# Mutating an antibody Fv against a seryl-tRNA synthetase-like protein

A tryptophan at the start of a strand marks this site on a bacterial seryl-tRNA synthetase-like protein. Glutamates and a histidine follow along the strand, with loops and a helix nearby. The binder is an antibody Fv.

Target sequence: MENNDRMKWEIVEHLGTISESKNHWTREVNIVSWNGREPKLDIRSWDPTHERMDRGSGTFTNEEAKTLSRILNEYYGGANK

Starting design: VH: QVQLVQSGAEVKKPGSSVKVSCKASGGTIYKKAISWVRQAPGQGLEWMGWILPVKDLANYAQKFQGRVIITADESSNTAYMELNSLKSEDTAVYYCAKAKEVTYTGGTPRVSLIFDIWGQGTMVTVSS VL: DIVLTQTPLSLPVSLGDQASISCRSSQSVVGSNGITQLHWYLQKPGQSPKLLIYKLSRRASGVPDRFSGSGSGTDFTLKISRVEAEDLGVYFCSQDTKGGTATFGAGTKLELK

Structure prediction before any mutation:
């Protein structure tokens, strides 16, 4: 019997990884559909098995911000979109 | 900046087995999908299967089901492909290659078969 | 299985020429998410394949902008605006539209006249 408090998600595209922690969680840039809704850009950390995630906090180191800038420009810039 | 380095060439007799290694450096294979792709002399490319170590999951092309075993050893950061019951038509260069992305629906992986990093290839010759 | 048919099998060129390589699929290569799963690789003599273009038109990292991919329906084209010596080799198209399998075209050899 399915528990109605479980959120459903689909990572439609993986755009890149911003950083990785010592316990192998990755902070990722993805296009995600939540509960079947229109897919949108999503930035948060995921455990190695992608069964768990954090709340998507908004603080970044300078190196993370540079990496995020490259990921976004690659996806949205130029001929790609 | 992951690099994949494969074991050396092998000459095998029909009916025997071969096990090719693929050692990664510059990053772990734990969360990556590693595929094996072969190329017979003068021929095109043929996908054989992949492994995703973090999920302890392997998937094989139907043609090779029952003859190929793909494994990984996280401690040595190495993937392996074993092909059994070798025949002359198995003579080929065998490549390991990293999938560009793995995505997820819930916790269920979808492995892209787009290969952005390739090993150097391992020639396996099967002759009597 | 989705069959990819490449033409021509051999394409003789002079350095500086524009080159076009065709790949035709036996059925749609658009995935359930609406993304065209058609990719291009170059295999230089004695080397492993190298990813050039993925998902129809996206250039892989480090690939010069003289390479472009395009297409619609089941007809796809890789273009090289000005061929350089390091572009010589065999070009393969590939697809991974259905999860769990990939197929490749037979290749197009780009070679000097």

All structures and binding outcomes here are computed predictions, not measurements. Numbering is sequential along each chain, and each variant is compared with its parent, the best design so far.

At the start, heavy-chain CDR-H3 lies along the target strand from W9 to H14. CDR-H1 reaches target E20, CDR-H2 meets the target loop from P48 to E51, and light-chain residues gather around target V12 and E13.

## Heavy-chain G106Q and L113P

Once heavy-chain G to Q at position 106 and L to P at position 113 are in the sequence, predicted affinity is higher. Both mutations carry forward.

In CDR-H3, G106 holds target W9 through backbone hydrogen bonding alone. Glutamine keeps the backbone pairing, adds hydrogen bonding to W9 and packs against target K8 and W9. Heavy-chain K100 and R110 also gain salt bridges to target E74 and E10, respectively. Position 113 has no steady contact either way, so glutamine is the more obvious explanation, though it is not tested alone.

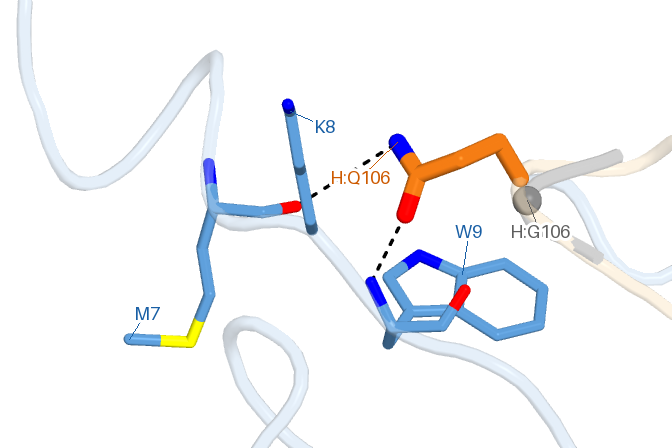
Heavy-chain G106Q beside target M7, K8 and W9, with the old side chain gray, the new one orange and the target blue. In every panel, a dashed line is a polar contact in that particular model; some don't hold up in repeat predictions, and the text doesn't count them.

## Light-chain Y54K and R58Q

The variant with light-chain Y to K at position 54 and R to Q at position 58 looks like a worse binder than the parent in the model, and is dropped.

Framework Y54 hydrogen-bonds to target E74, and lysine fails to replace that contact despite its complementary charge. In CDR-L2, neutral Q58 still rests against target N80 but loses the arginine's salt bridge to E13. The bridge from heavy-chain K100 to target E74 also disappears, plausibly adding to the cost.

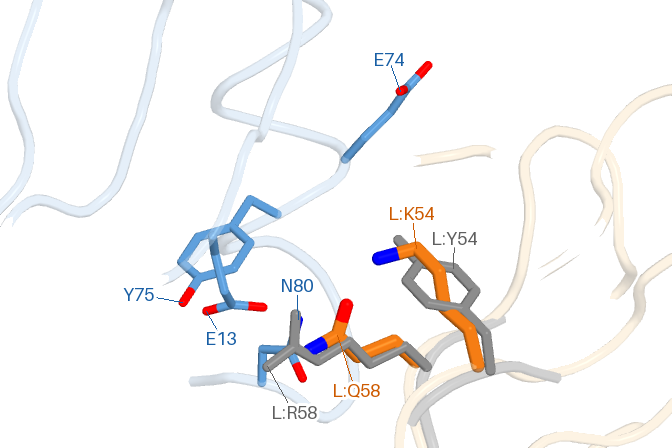
Light-chain R58Q and Y54K with target E13, E74, Y75 and N80.

## Heavy-chain E101R and T103S

Introduced into the parent, heavy-chain E to R at position 101 and T to S at position 103 produce a large predicted loss in binding. Neither is kept.

The variant has no reliable docked structure, so only the parent offers clues. There, E101 packs against target H14 and hydrogen-bonds to its backbone, while T103 lies against target I11, E13 and H14. Arginine reverses a charge and serine removes a methyl group; either could unseat CDR-H3.

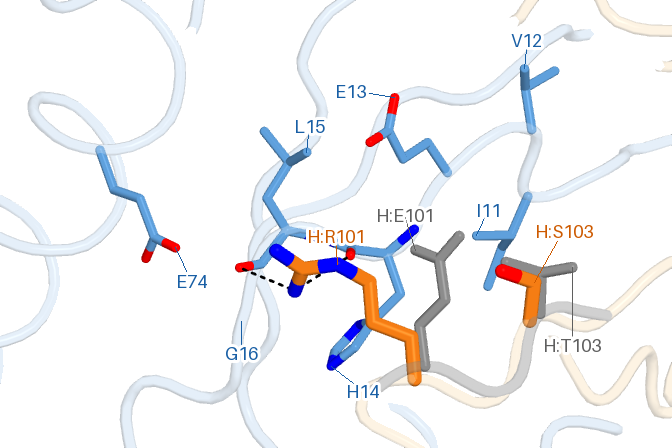
Heavy-chain E101R and T103S along target I11 to G16.

## Heavy-chain Y104T and light-chain R58N

With heavy-chain Y to T at position 104 and light-chain R to N at position 58, the modelled variant seems to bind far less strongly. The parent stays.

Heavy-chain Y104 pairs its backbone with target I11 and packs against target W9 and H50, which threonine is probably too small to span. Asparagine lacks the charge that light-chain R58 offers target E13. The new contacts are unknown because the complex cannot be placed with confidence.

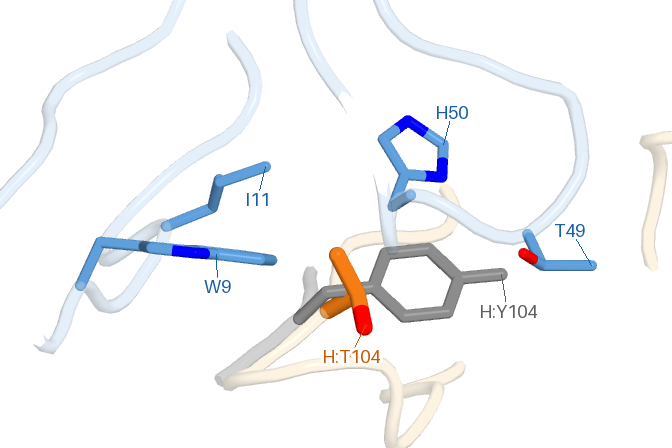
Heavy-chain Y104T with target W9, I11, T49 and H50.

## Heavy-chain T108R, light-chain Q37R and G100Q

Heavy-chain T to R at position 108, with light-chain Q to R at position 37 and G to Q at position 100, is likely an improvement in predicted binding. This variant becomes the parent.

These positions, in CDR-H3, CDR-L1 and CDR-L3, make no lasting target contact before or after, and heavy-chain R110 loses its salt bridge to target E10. Added positive charge might suit the glutamate-rich site, but the contacts do not explain the gain.

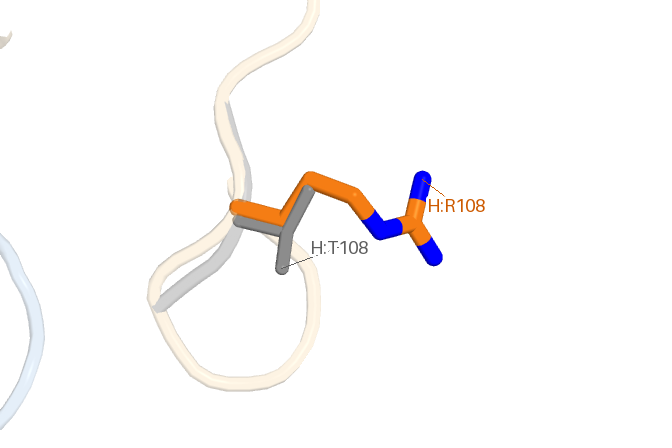
Heavy-chain T108R, with no target residue close enough to draw.

## Heavy-chain G107S and light-chain R58S

Benchmarked against the parent, heavy-chain G to S at position 107 with light-chain R to S at position 58 ranks far lower for predicted binding, and is discarded.

Heavy-chain G107 only grazes target W9, T49, H50 and E51, but glycine may allow a backbone shape that serine resists. Light-chain R58 bridges to target E13 and packs against Y75 and N80, a reach serine lacks. No dependable pose emerges to show which matters more.

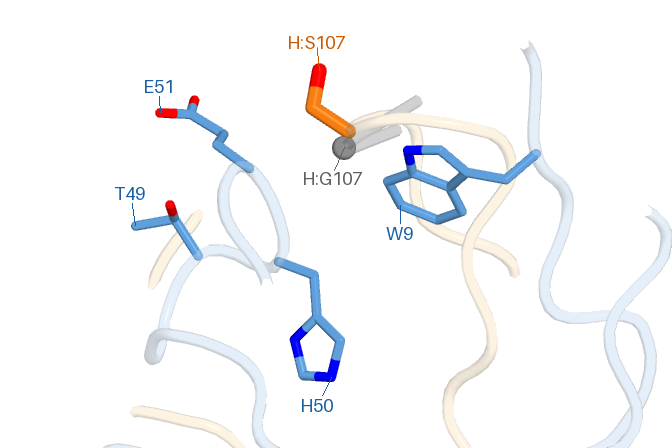
Heavy-chain G107S near target W9, T49, H50 and E51.

## Light-chain I35V, Y54H and R58M

Once the light chain carries I to V at position 35, Y to H at position 54 and R to M at position 58, expected affinity is much lower. The parent is retained.

The shorter V35 in CDR-L1 loses its packing on target E13, and H54 loses the tyrosine's hydrogen bond and packing with target E74. M58 still lies against target Y75 but cannot form a salt bridge to E13. Heavy-chain K100 again lets go of target E74, suggesting that its bridge depends on the nearby light-chain contacts.

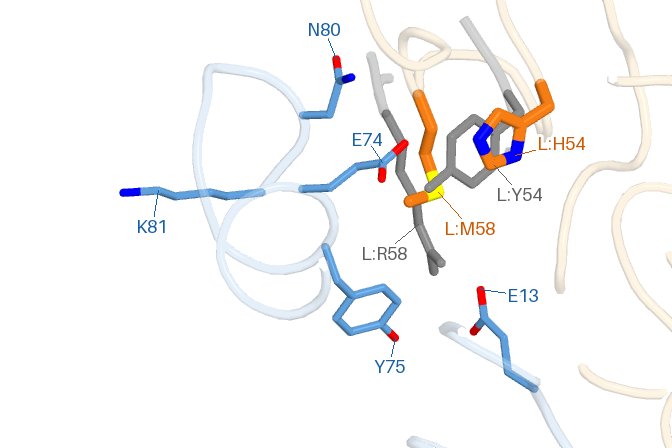
Light-chain R58M and Y54H with target E13, E74, Y75, N80 and K81.

## Heavy-chain S112R, light-chain G31D and L56A

The variant combining heavy-chain S to R at position 112 with light-chain G to D at position 31 and L to A at position 56 looks like a better binder in the prediction. All three carry forward.

Neither the old nor the new residues, in CDR-H3, CDR-L1 and CDR-L2, touch the target steadily. However, light-chain N33 gains a hydrogen bond to target E10. Neighboring D31 may help position it, though any such effect is indirect and unproven.

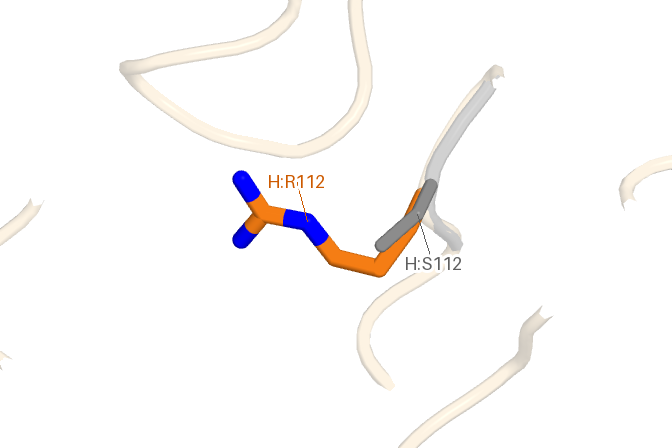
Heavy-chain S112R, with no target residue within drawing range.

## Heavy-chain V102F and T103D

Introduced into the parent, heavy-chain V to F at position 102 and T to D at position 103 cause a steep drop in computed binding, and are set aside.

V102 only brushes target H14, whereas phenylalanine packs against target H50. D103 trades the threonine's packing on target I11 and E13 for a hydrogen bond to the H14 backbone, which heavy-chain E101 loses. Heavy-chain Y104 also leaves target W9. CDR-H3 appears to shift, and new CDR-H1 packing on target H24 and T26 does not compensate.

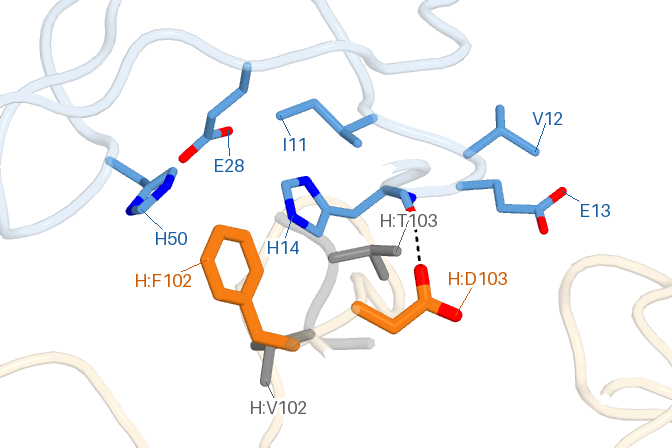
Heavy-chain T103D and V102F with target I11 to H14, E28 and H50.

## Heavy-chain Y104I and G107E, light-chain R58K

With heavy-chain Y to I at position 104 and G to E at position 107, plus light-chain R to K at position 58, the modelled variant seems to bind much more weakly. It is not kept.

Heavy-chain I104 retains target H50 but loses both the packing on W9 and the backbone pairing with I11. Heavy-chain E107 finds no stable partner, and may be disfavored near target E51. Light-chain K58 hydrogen-bonds to the target Y75 backbone instead of bridging to E13, so charge alone does not reproduce the arginine's role.

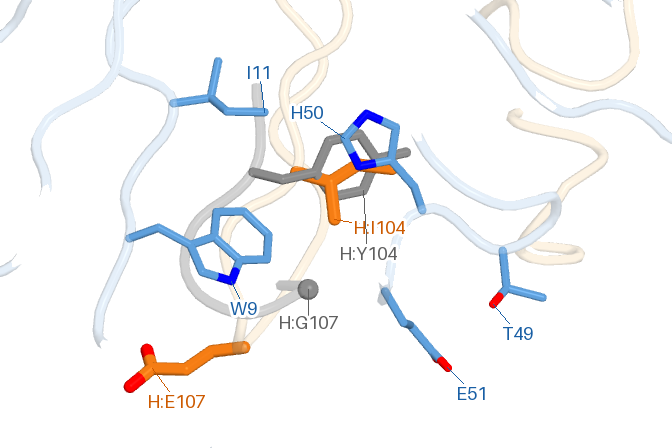
Heavy-chain Y104I and G107E with target W9, I11, T49, H50 and E51.

## Heavy-chain E101T, V102H and T105I

Heavy-chain E to T at position 101, V to H at position 102 and T to I at position 105 are together likely a setback for predicted binding. The parent stands.

Threonine removes a like-charge pairing between E101 and target E13, but also gives up the hydrogen bond and close packing with target H14. H102 skims target H14 and I105 packs on target E10, much as their predecessors do. Light-chain Y54 and R58 lose their polar links to target E74 and E13. Relieving a repulsion apparently does not repay these losses.

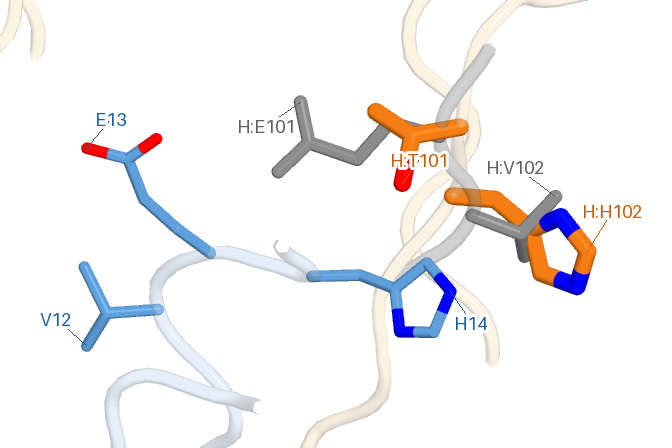
Heavy-chain E101T and V102H beside target V12, E13 and H14.

## Heavy-chain K55P and light-chain I35T

Benchmarked against the parent, heavy-chain K to P at position 55 with light-chain I to T at position 35 ranks much lower in computed binding. Both are dropped.

In CDR-H2, K55 packs on target T49, hydrogen-bonds to its backbone and forms a salt bridge with target E51. Proline, rigid and uncharged, keeps none of this, and adjacent V54 also leaves target T49. Light-chain T35, like valine earlier, loses contact with target E13, suggesting that isoleucine's extra length matters.

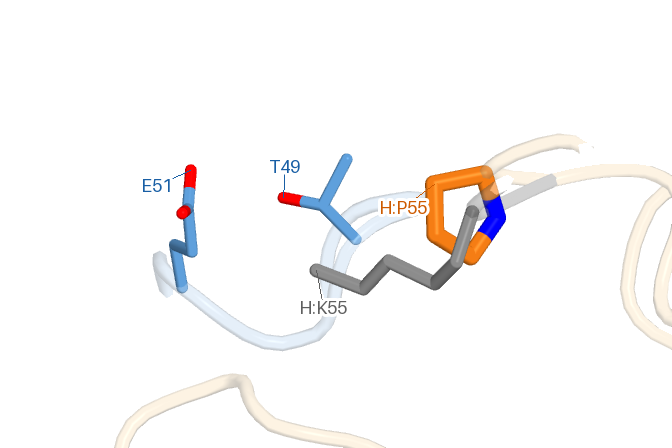
Heavy-chain K55P with target T49 and E51.

## Heavy-chain Y104S and G107S

Once heavy-chain Y to S at position 104 and G to S at position 107 are in place, predicted affinity is far lower. The parent is unchanged.

S104 preserves the backbone pairing with target I11 but has no ring to pack on target W9 and H50. S107 makes no lasting contact, and heavy-chain Q106 loses hydrogen bonds to target W9. Light-chain R58 is left unmutated this time, so changes at the CDR-H3 tip suffice for a large predicted loss.

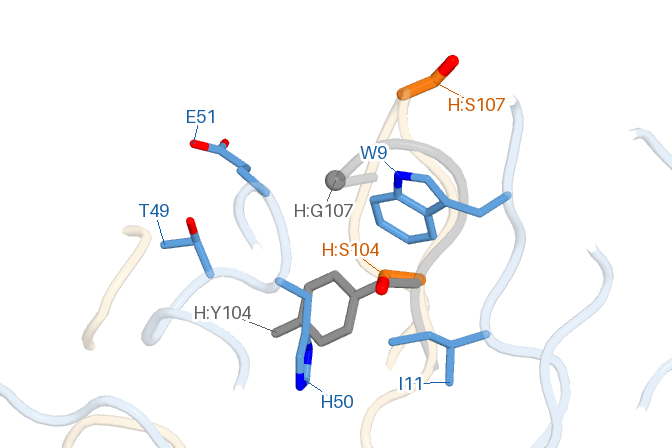
Heavy-chain Y104S and G107S with target W9, I11, T49, H50 and E51.

## Heavy-chain K55L and T105Y

The variant with heavy-chain K to L at position 55 and T to Y at position 105 looks like a weaker binder in the model, and goes no further.

Leucine retains packing on target T49 but can supply neither the lysine's hydrogen bond nor its salt bridge to target E51. Y105 packs on target E10 as threonine does, while heavy-chain T103 slips off target I11. Together with the proline result, this suggests that position 55 needs a charged tip as well as bulk.

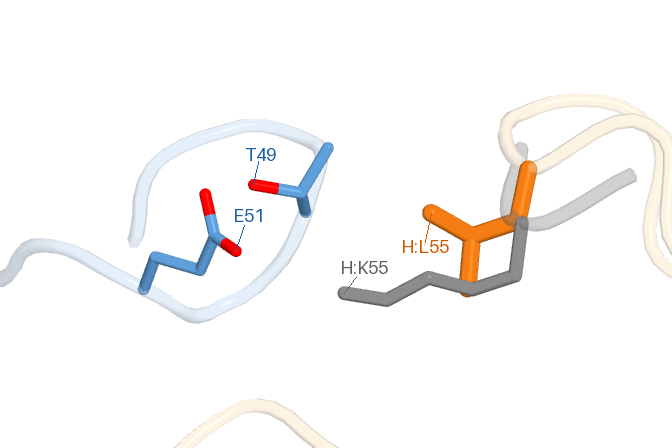
Heavy-chain K55L with target T49 and E51.

## Heavy-chain K32E and light-chain D96N

Introduced into the parent, heavy-chain K to E at position 32 and light-chain D to N at position 96 produce a predicted gain in binding. This variant is the new parent.

Neither position, in CDR-H1 and CDR-L3, engages the target before or after. Heavy-chain K31 gains packing on target T26 while losing contact with P48 and the H24 backbone. That exchange does not clearly account for the gain.

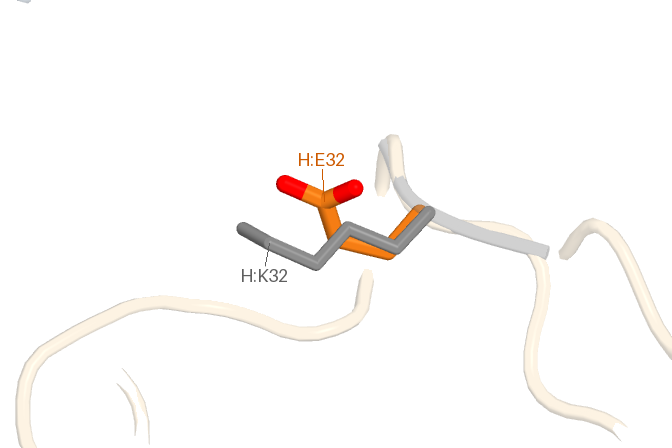
Heavy-chain K32E, with no target residue near enough to show.

## Heavy-chain T28R and light-chain A60Y

With heavy-chain T to R at position 28 and light-chain A to Y at position 60, the modelled variant seems to bind about as strongly as the parent, which is retained.

Heavy-chain T28 only grazes target E20, and arginine forms no salt bridge there. Light-chain Y60 skims target E74 just as alanine does. Heavy-chain K31 returns from target T26 to H24 and P48. Larger side chains at the rim apparently add little unless they engage a partner.

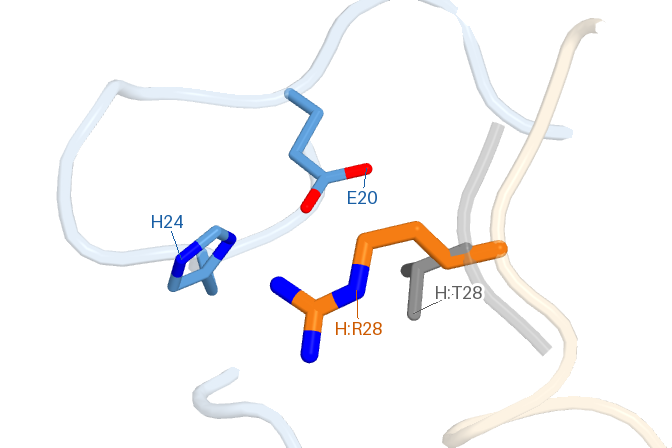
Heavy-chain T28R near target E20 and H24.

## Heavy-chain T103V and Q106F, light-chain R58K

Heavy-chain T to V at position 103 and Q to F at position 106, with light-chain R to K at position 58, are likely a major setback for predicted binding. None is kept.

Heavy-chain V103 preserves packing on target I11 and E13. F106 packs along target M7, K8 and W9 but loses the glutamine's hydrogen bonds, including the backbone pairing. Light-chain K58 again settles on target Y75 and misses E13. Packing seems a poor substitute for these polar contacts.

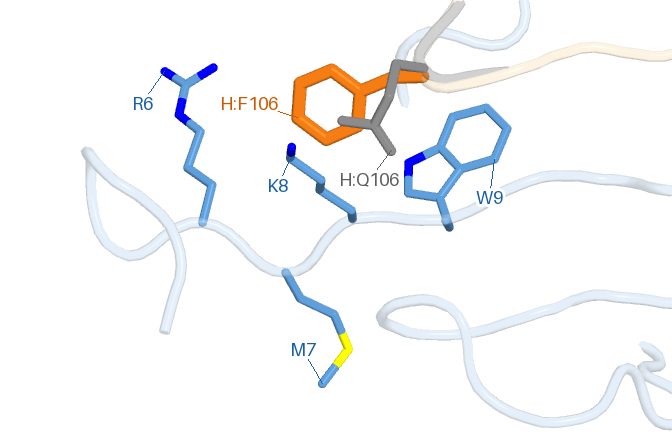
Heavy-chain Q106F beside target R6, M7, K8 and W9.

## The resulting design

The best design overall is the parent established by heavy-chain K32E and light-chain D96N. It also carries heavy-chain G106Q, T108R, S112R and L113P, and light-chain G31D, Q37R, L56A and G100Q. Its predicted binding is far better than the start's, and its interface is modelled with confidence.

Final design: VH: QVQLVQSGAEVKKPGSSVKVSCKASGGTIYKEAISWVRQAPGQGLEWMGWILPVKDLANYAQKFQGRVIITADESSNTAYMELNSLKSEDTAVYYCAKAKEVTYTQGRPRVRPIFDIWGQGTMVTVSS VL: DIVLTQTPLSLPVSLGDQASISCRSSQSVVDSNGITRLHWYLQKPGQSPKLLIYKASRRASGVPDRFSGSGSGTDFTLKISRVEAEDLGVYFCSQNTKGQTATFGAGTKLELK

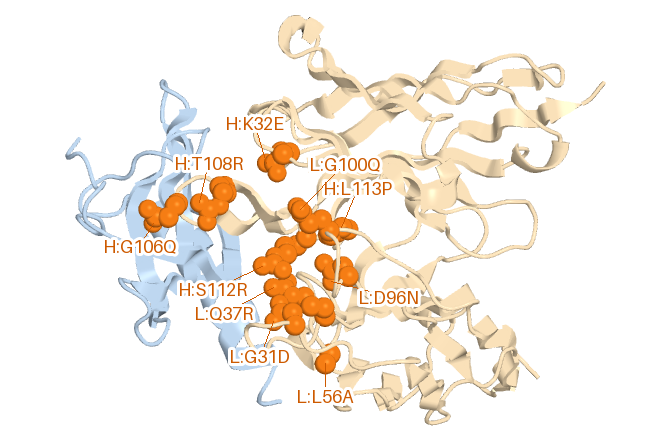
The whole final complex, with the target pale blue, the binder pale orange and side chains that differ from the start as orange spheres.

## What this target wants from a binder

The predictions favor a CDR-H3 that pairs with the target strand. On the heavy chain, that means glutamate at 101 for the target H14 backbone, threonine at 103 against I11 and E13, tyrosine at 104 against W9 and H50, glutamine at 106 to hydrogen-bond with M7 and W9, and glycine at 107.

Around that strand, they favor well-placed partners for the target's glutamates: heavy-chain K55 for E51, light-chain R58 and I35 for E13, and light-chain Y54 with heavy-chain K100 for E74. Heavy-chain K31 and light-chain K55, never varied, also bridge to target E20 and E13, respectively.

The predictions argue against shrinking heavy-chain Y104, adding a side chain at heavy-chain 107, exchanging polar contacts for hydrophobic bulk, or replacing light-chain R58, even with lysine. Most retained mutations lie outside the direct contacts, making such positions worth exploring. Since every variant combines mutations, each single-position preference remains an inference.